The target was a Streptococcus protein listed as "signal peptide", possibly just one domain of it.

Target sequence: MKTPLNLPVLSSKKALAIIKEKNLKNVYLAGHSLGGVVACMNADAAKTNVTGLILLASYPSEKTDLSKDKLKVLSITASKDKILKWNHYNKAKKRLPQDTKYVNISGGNHSEFGDYGHQAKDGKASISQKEQEKEITTAITSFIN

Starting minibinder: MKFKPLYDLKNGLLIIFDSDGSVLIILYKENNRKIYYVFSGGKVYEVVVDKDGKVISIKEEKF

Predicted starting complex, target first:
Amino acid sequence: MKTPLNLPVLSSKKALAIIKEKNLKNVYLAGHSLGGVVACMNADAAKTNVTGLILLASYPSEKTDLSKDKLKVLSITASKDKILKWNHYNKAKKRLPQDTKYVNISGGNHSEFGDYGHQAKDGKASISQKEQEKEITTAITSFIN
Amino acid sequence: MKFKPLYDLKNGLLIIFDSDGSVLIILYKENNRKIYYVFSGGKVYEVVVDKDGKVISIKEEKF
Repeated sequence: MKTPLNLPVLSSKKALAIIKEKNLKNVYLAGHSLGGVVACMNADAAKTNVTGLILLASYPSEKTDLSKDKLKVLSITASKDKILKWNHYNKAKKRLPQDTKYVNISGGNHSEFGDYGHQAKDGKASISQKEQEKEITTAITSFIN
Repeated sequence: MKFKPLYDLKNGLLIIFDSDGSVLIILYKENNRKIYYVFSGGKVYEVVVDKDGKVISIKEEKF
């Protein structure tokens, strides 16, 4: 299987194009896993049009440094996540604004950030998908309100 | 449509996940509505949600 996961990266200009063509202001970008990498790239490229960035089991790539951007960031992870590359995630904190909000959902995993089934190499959650969903919703609602 | 709204729509939050779990969402607030631009499967969809969390429209954006 070649590169369906590369499509979000190849489409990064489309998010910026929508923001500029429709003159959107006070925008929140959100992404999960690879979609979060693309969200970081678009937040960086969009400058002041983006108010906040929400990362779900994700982090900026080494090419994206948001540390000096006027950008609110919420980073949500889960303690049983075995898909996320935790060493890269921890290193990526220096590329996020100093006031980034971090939420680690105890007992959640990578797969339960959505409703798309369990990934074989993921950790086993000790809370239900609905419980993880509620913690995600609470964090996001608090962040954008 | 691949959209499966997951989160608290009554507070005006909509995050939609594709089956592969990799989604970029642009959330834009406008007056009494929220407009989401959802990137999934190489396509972009505009989803308009009213103040009560009801989906008013879904359409594909062409680029």

Every structure and binding outcome here was predicted from modeled complexes, not measured.

## Variant 1: G21P

The G21P variant was predicted to bind tighter than the starting design, and became the incumbent. The binder's loop glycine had only grazed target H32, S33 and Y116, whereas proline packed against Y116. Its ring probably helped by adding nonpolar surface and stiffening the loop.

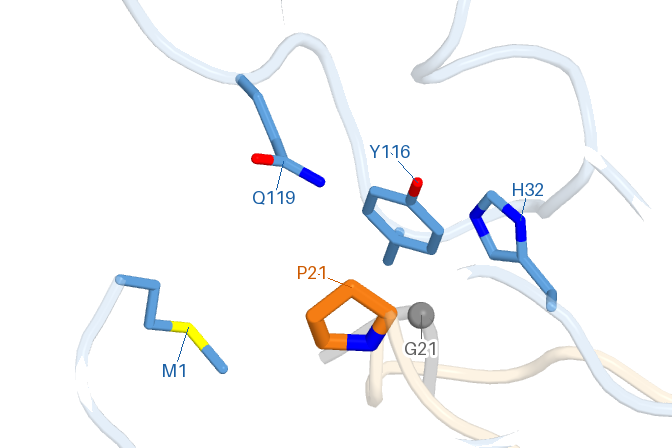
G21P near target H32, Y116 and Q119, with the old side chain gray, the new one orange and target residues blue. Only one of the repeated predictions is pictured each time, with dashes for its possible hydrogen bonds; the description keeps to bonds found in a majority of the models.

## Variant 2: I16F, D18R, F39I

Applied to the incumbent, I16F, D18R and F39I favored predicted binding, and all were kept. Their own contacts hardly explained it. Binder position 16 still had no steady partner, position 18 still brushed target D115 and Y116, and I39 took over phenylalanine's packing against target K14, A15 and I18. The binder did shift, bringing its F17 onto target A30 and letting its D20 hydrogen-bond to target S33.

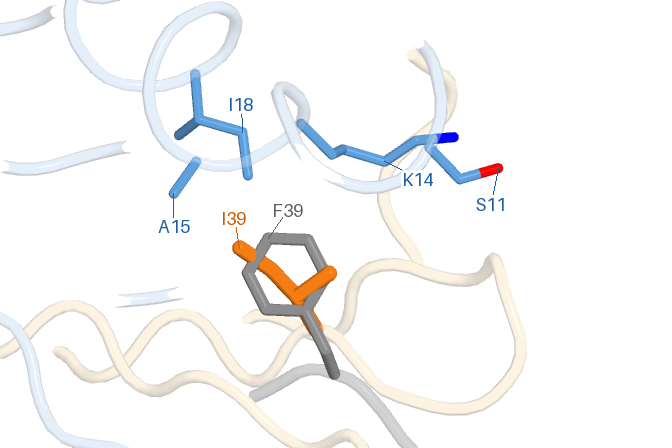
F39I beside target K14, A15 and I18.

## Variant 3: D20T, I26W, I39M

In this model, D20T, I26W and I39M appeared to leave the binder far worse at binding the target. Threonine lost the hydrogen bond to target S33, and methionine gave up target A15 and I18. In the binder's third strand, tryptophan reached target L24, K25 and V27 but lost the backbone pairing with target Y28. Its bulk may have pushed the strand out of place.

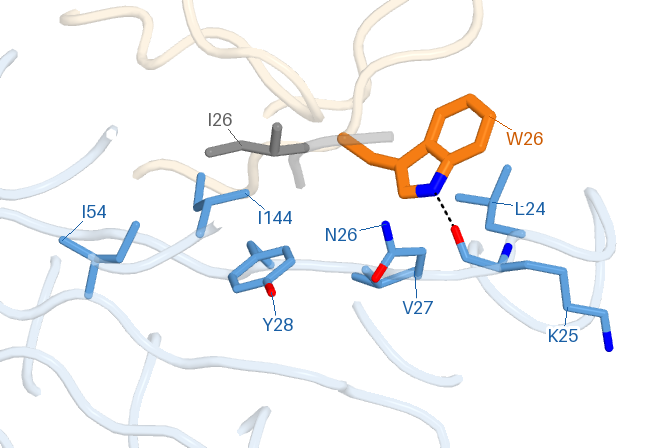
I26W near target L24, K25, V27 and Y28.

## Variant 4: D20E, V23D, L24V

Together, D20E, V23D and L24V stabilized the modeled complex, giving a new incumbent. Binder E20 lost the bond to target S33, and binder D23 made only glancing contacts. However, binder V24 settled against target G35, V38 and A39, a helical patch suited to a compact hydrophobic side chain. As the pose shifted, binder F16 found target A30, I54 and I140. This new packing plausibly outweighed the losses.

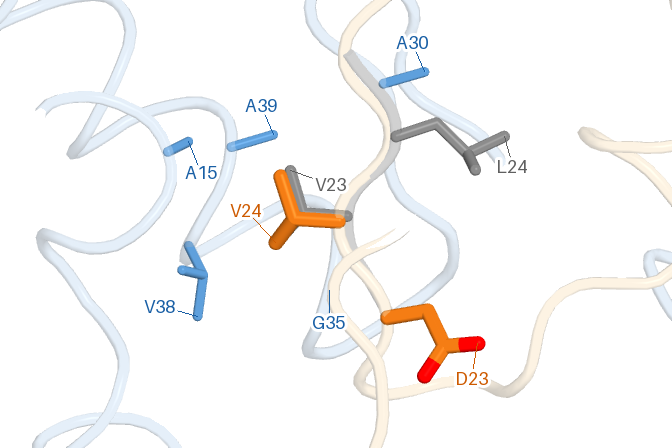
L24V and V23D near target A30, G35, V38 and A39.

## Variant 5: F16L, F17M, L27K

When F16L, F17M and L27K were modeled, the complex was severely destabilized, with no reliable binding position. Binder F16 had covered target A30, I54 and I140, binder F17 had lain against target F113, G114, Q129 and E133, and binder L27 had packed on target Y28 and I144. Removing both rings while putting a charge into a hydrophobic contact probably cost too much.

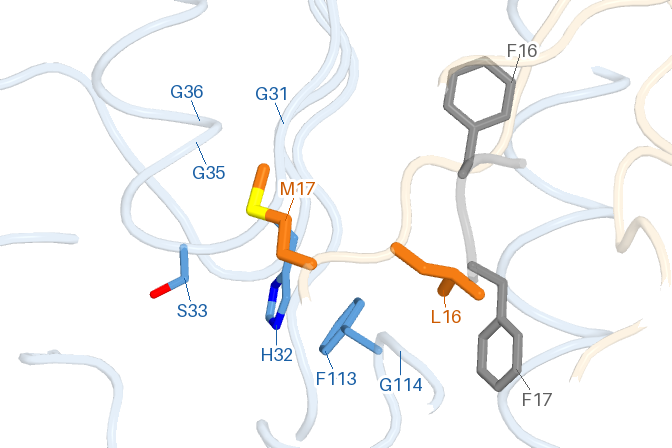
F17M and F16L laid onto the earlier pose, near target G31, H32, F113 and G114.

## Variant 6: F17N, D23A, I26V

With F17N, D23A and I26V, the binder was expected to underperform the incumbent badly. Asparagine kept none of binder F17's packing, while alanine, like the aspartate before it, only skimmed the target. Binder V26 still touched target A15, V27 and L29 but no longer reached I18. Lost hydrophobic coverage was a likely cause, though no single replacement could be blamed.

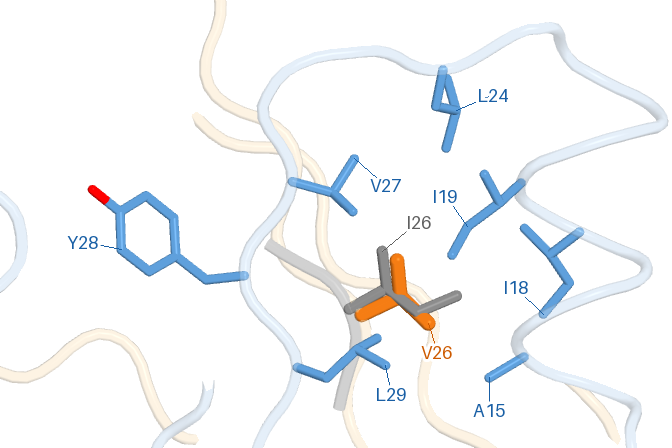
I26V among target A15, I18, V27 and L29.

## Variant 7: V24P, Y28F, V44P

The variant with V24P, Y28F and V44P was predicted to bind far more weakly, and found no dependable pose. Binder V24 had packed on the target helix around V38, binder Y28 on target L24 and V27, and binder V44 on target I18. Both prolines landed in strands, where their missing backbone NH may have disrupted the binder's sheet.

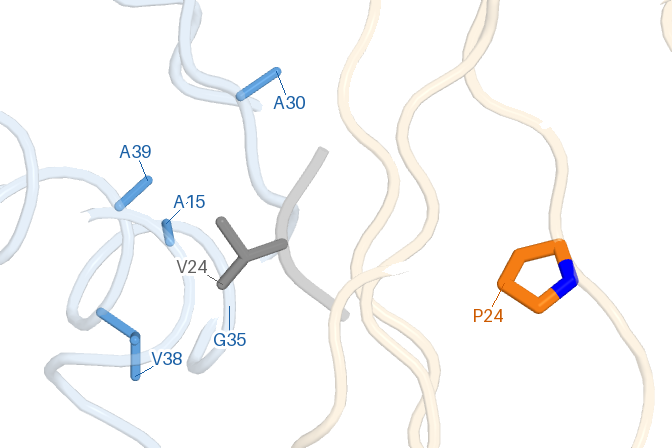
V24P laid onto the earlier pose, near target G35, V38 and A39.

## Variant 8: Y28E

On its own, Y28E strongly disfavored predicted binding. The binder's tyrosine had rested on target L24 and V27. Glutamate kept the L24 contact and hydrogen-bonded to the backbone of target K25, but lost V27. The new bond apparently could not make up for trading an aromatic ring for a charge beside nonpolar side chains.

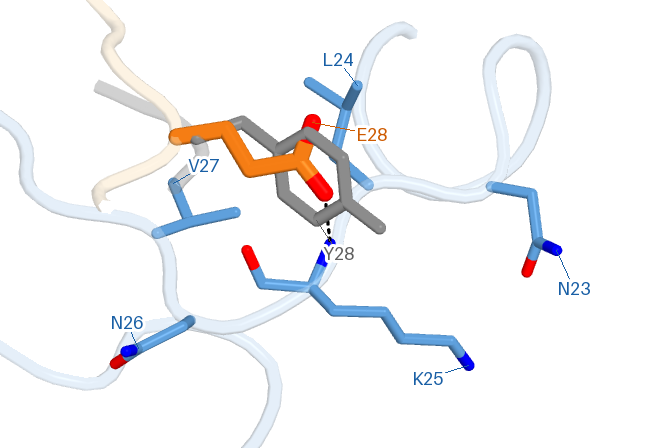
Y28E beside target L24, K25 and V27.

## Variant 9: F63L

In the model, F63L left the binder about as good at binding as before, and was not adopted. The binder's terminal phenylalanine had touched target A17, I18 and E21, while leucine touched only I18. The ring's extra reach seemed to matter little.

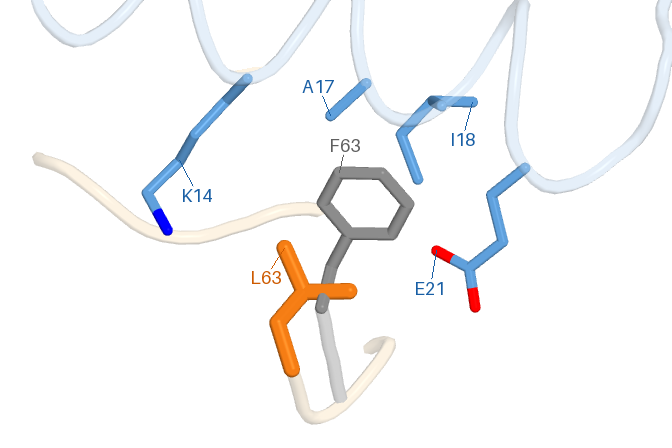
F63L near target A17, I18 and E21.

## Variant 10: F16M, V24D, K29P

The predicted outcome of F16M, V24D and K29P was a much less stable complex, without a trustworthy pose. The binder lost its ring against target A30, I54 and I140, and gained a charge where valine had met target V38 and A39. Proline displaced a strand lysine that had packed on target Y28 and bonded to the backbone of target I144. Any of these could have hurt.

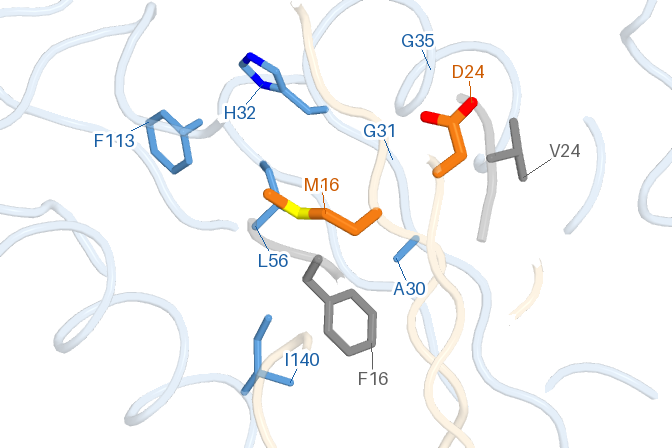
F16M and V24D laid onto the earlier pose, near target A30, G35 and I140.

## Variant 11: F16A, S19F, K29V

When F16A, S19F and K29V were modeled, the complex was destabilized and the incumbent stayed. Alanine was too short to keep binder F16's hydrophobic contacts, and valine retained neither of binder K29's partners, target Y28 and I144. The new ring at binder position 19 offered little in return, merely brushing target Y116 as serine had.

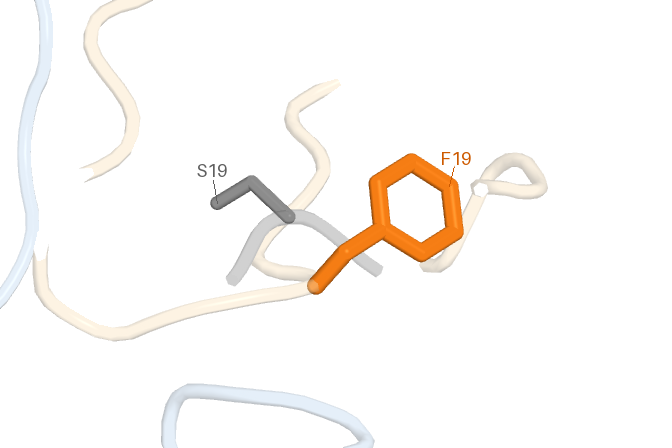
S19F, with no target residue close enough to be drawn.

## Variant 12: F17W, P21A, I25R

Carrying F17W, P21A and I25R, the binder was predicted to fall far short of the incumbent, and could not be placed with confidence. Binder P21 had packed on target H32 and Y116, and binder I25 had both packed and paired backbones with target A30. A looser loop, a long charged side chain in the pairing strand, or a bulkier ring near target F113 might each have contributed.

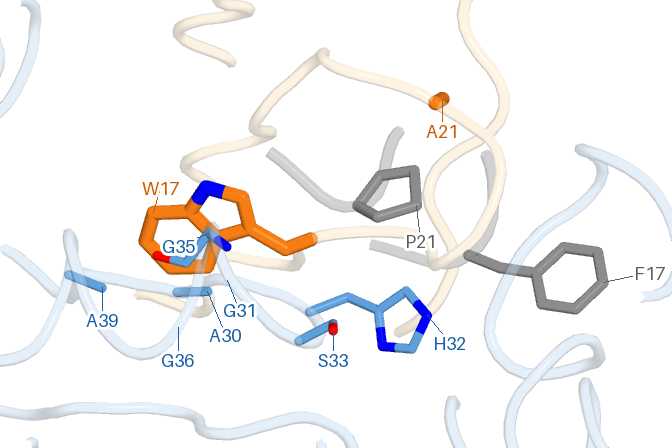
F17W and P21A laid onto the earlier pose, near target A30, H32 and G35.

## Variant 13: L13N, E61Y

The L13N and E61Y variant was predicted to bind about as well as the incumbent, and was set aside. Asparagine dropped binder L13's contact with target T137. Tyrosine exchanged binder E61's salt bridge to target K22 for packing on K22 and I18. Either these changes offset each other or neither mattered much.

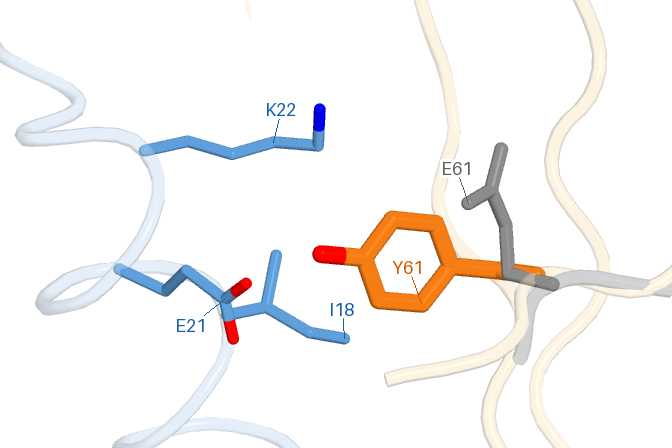
E61Y near target I18, E21 and K22.

## Variant 14: L13R, S22G

Applied to the incumbent, L13R and S22G favored computed binding, and both were carried forward. Binder R13 made no steady contact, and binder G22 only skirted target H32, L34 and G35. Elsewhere, binder L6, L9 and I15 gained packing on target E133, K134 and T137, while binder F17 came away. The previous variant had rearranged similarly without benefit, so contacts left the gain unexplained. Glycine may have eased the turn after binder P21.

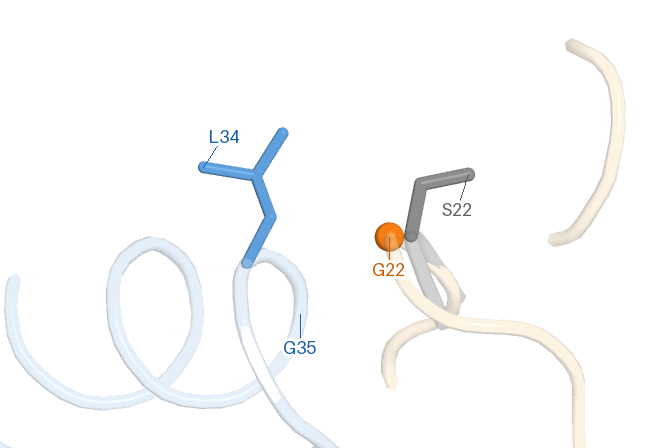
S22G beside target L34 and G35.

## Variant 15: F17V, K29I, G53F

F17V, K29I and G53F appeared to leave the modeled binder worse at binding. Binder positions 17 and 53 had no steady target contact before or after. Isoleucine traded binder K29's hydrogen bond to target I144 for packing on target Y28. Binder I15, R18 and E20 also lost contacts with target I140, G114 and Y116, suggesting an indirect effect on the second strand and its loop.

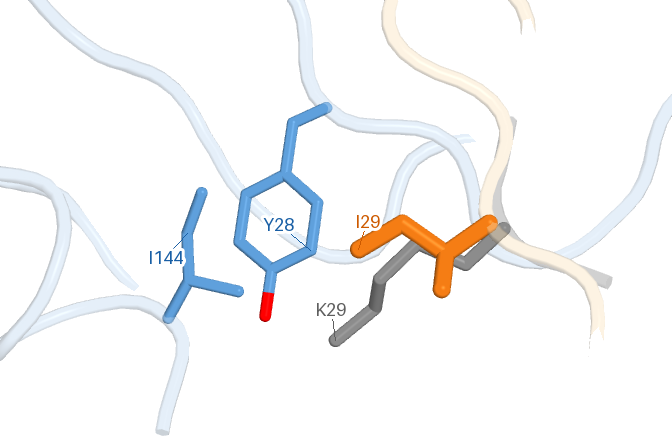
K29I near target Y28 and I144.

## Variant 16: S19M, K29I, F63V

Combined, S19M, K29I and F63V left the predicted stability essentially unchanged, and none was kept. Where serine had hardly touched the target, binder M19 packed on target A30, G31 and L56 and made a backbone bond with target F113. Binder I29 again swapped the hydrogen bond for packing, and binder V63 lost the contacts with the helix around target I18. Gains and losses may have canceled.

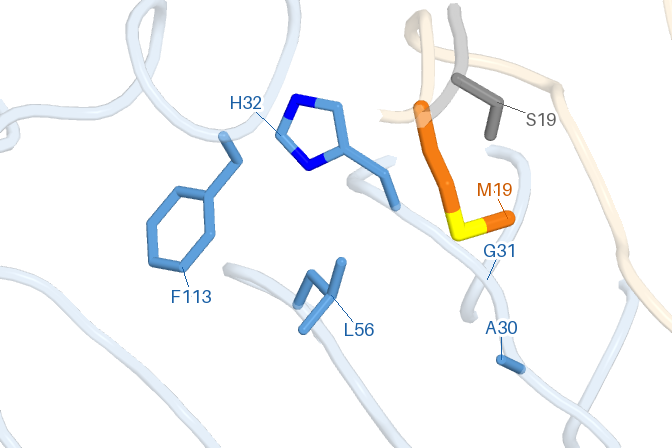
S19M among target A30, G31, L56 and F113.

## Variant 17: I15L, F17V, K29I

When I15L, F17V and K29I were modeled, the complex became less stable. Binder L15 held target T137 but lost I140, and binder I29 repeated its earlier trade. Binder V17 had no steady partner, yet binder R18 and E20 again lost target G114 and Y116. That recurrence hinted that the phenylalanine had been supporting its neighbors.

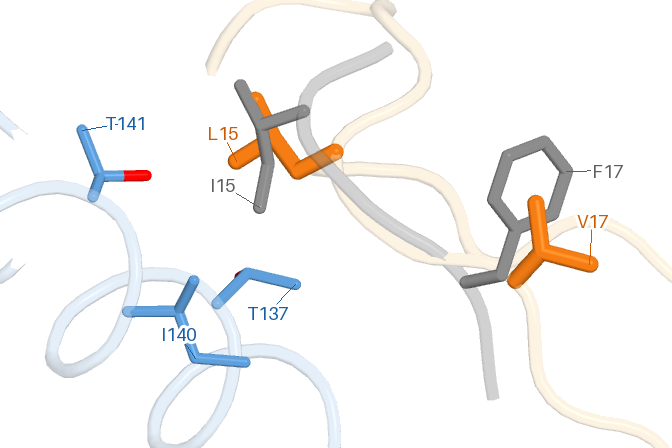
I15L and F17V near target T137, I140 and T141.

## Variant 18: L14K, F17V, G53F

With L14K, F17V and G53F included, the binder was expected to trail the incumbent by a wide margin. None of the original residues had steadily touched the target, and the new K14 and V17 only grazed target T137 and F113. Yet binder K4, L6 and L9 lost their packing on target D115, E133 and K134. The replacements may have disturbed how the binder held its first strand and following loop.

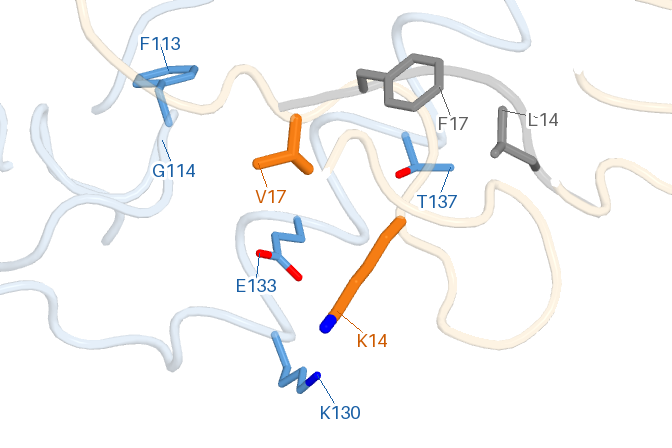
F17V and L14K near target F113, E133 and T137.

## What this target wants

The best design was variant 14, predicted to bind far better than the start, with a confidently modeled interface. It carried L13R, I16F, D18R, D20E, G21P, S22G, V23D, L24V and F39I.

Final sequence: MKFKPLYDLKNGRLIFFRSEPGDVIILYKENNRKIYYVISGGKVYEVVVDKDGKVISIKEEKF

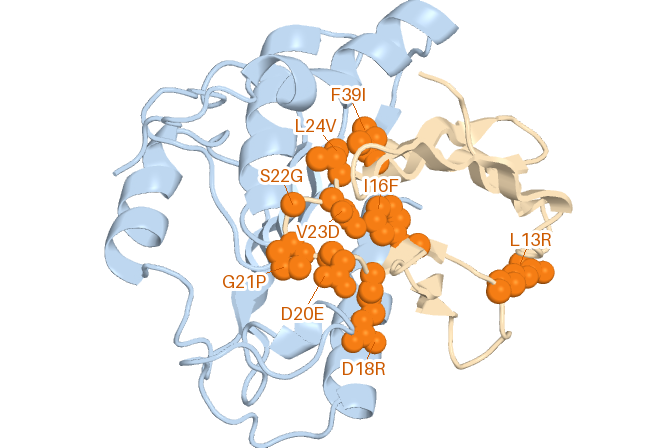
The final complex, with the target pale blue, the binder pale orange and side chains that differ from the start as orange spheres.

The predictions favored a binder strand paired with the target's, joining binder I25 and L27 to the backbones of target A30 and Y28. Its side chains were best kept hydrophobic: compact V24 against target G35 and V38, medium-sized I26 against target A15, I18, V27 and L29, and aromatic Y28 over target L24 and V27.

Around that strand, the favored design placed binder F16 on target A30, I54 and I140, binder I15 on target T137 and I140, and binder Y37 and I39 on the helix around target I18. Proline suited binder loop position 21, beside target Y116. Salt bridges joined binder K4, R18 and E61 to target D115, E133 and K22, though the last appeared replaceable, as did binder F63.

The predictions argued against strand prolines, charges at hydrophobic contacts and shrinking binder F16. Every variant that replaced binder F17 also fared worse, even once it had stopped touching the target. Most of these warnings came from combined replacements, and only Y28E was shown to hurt predicted binding by itself.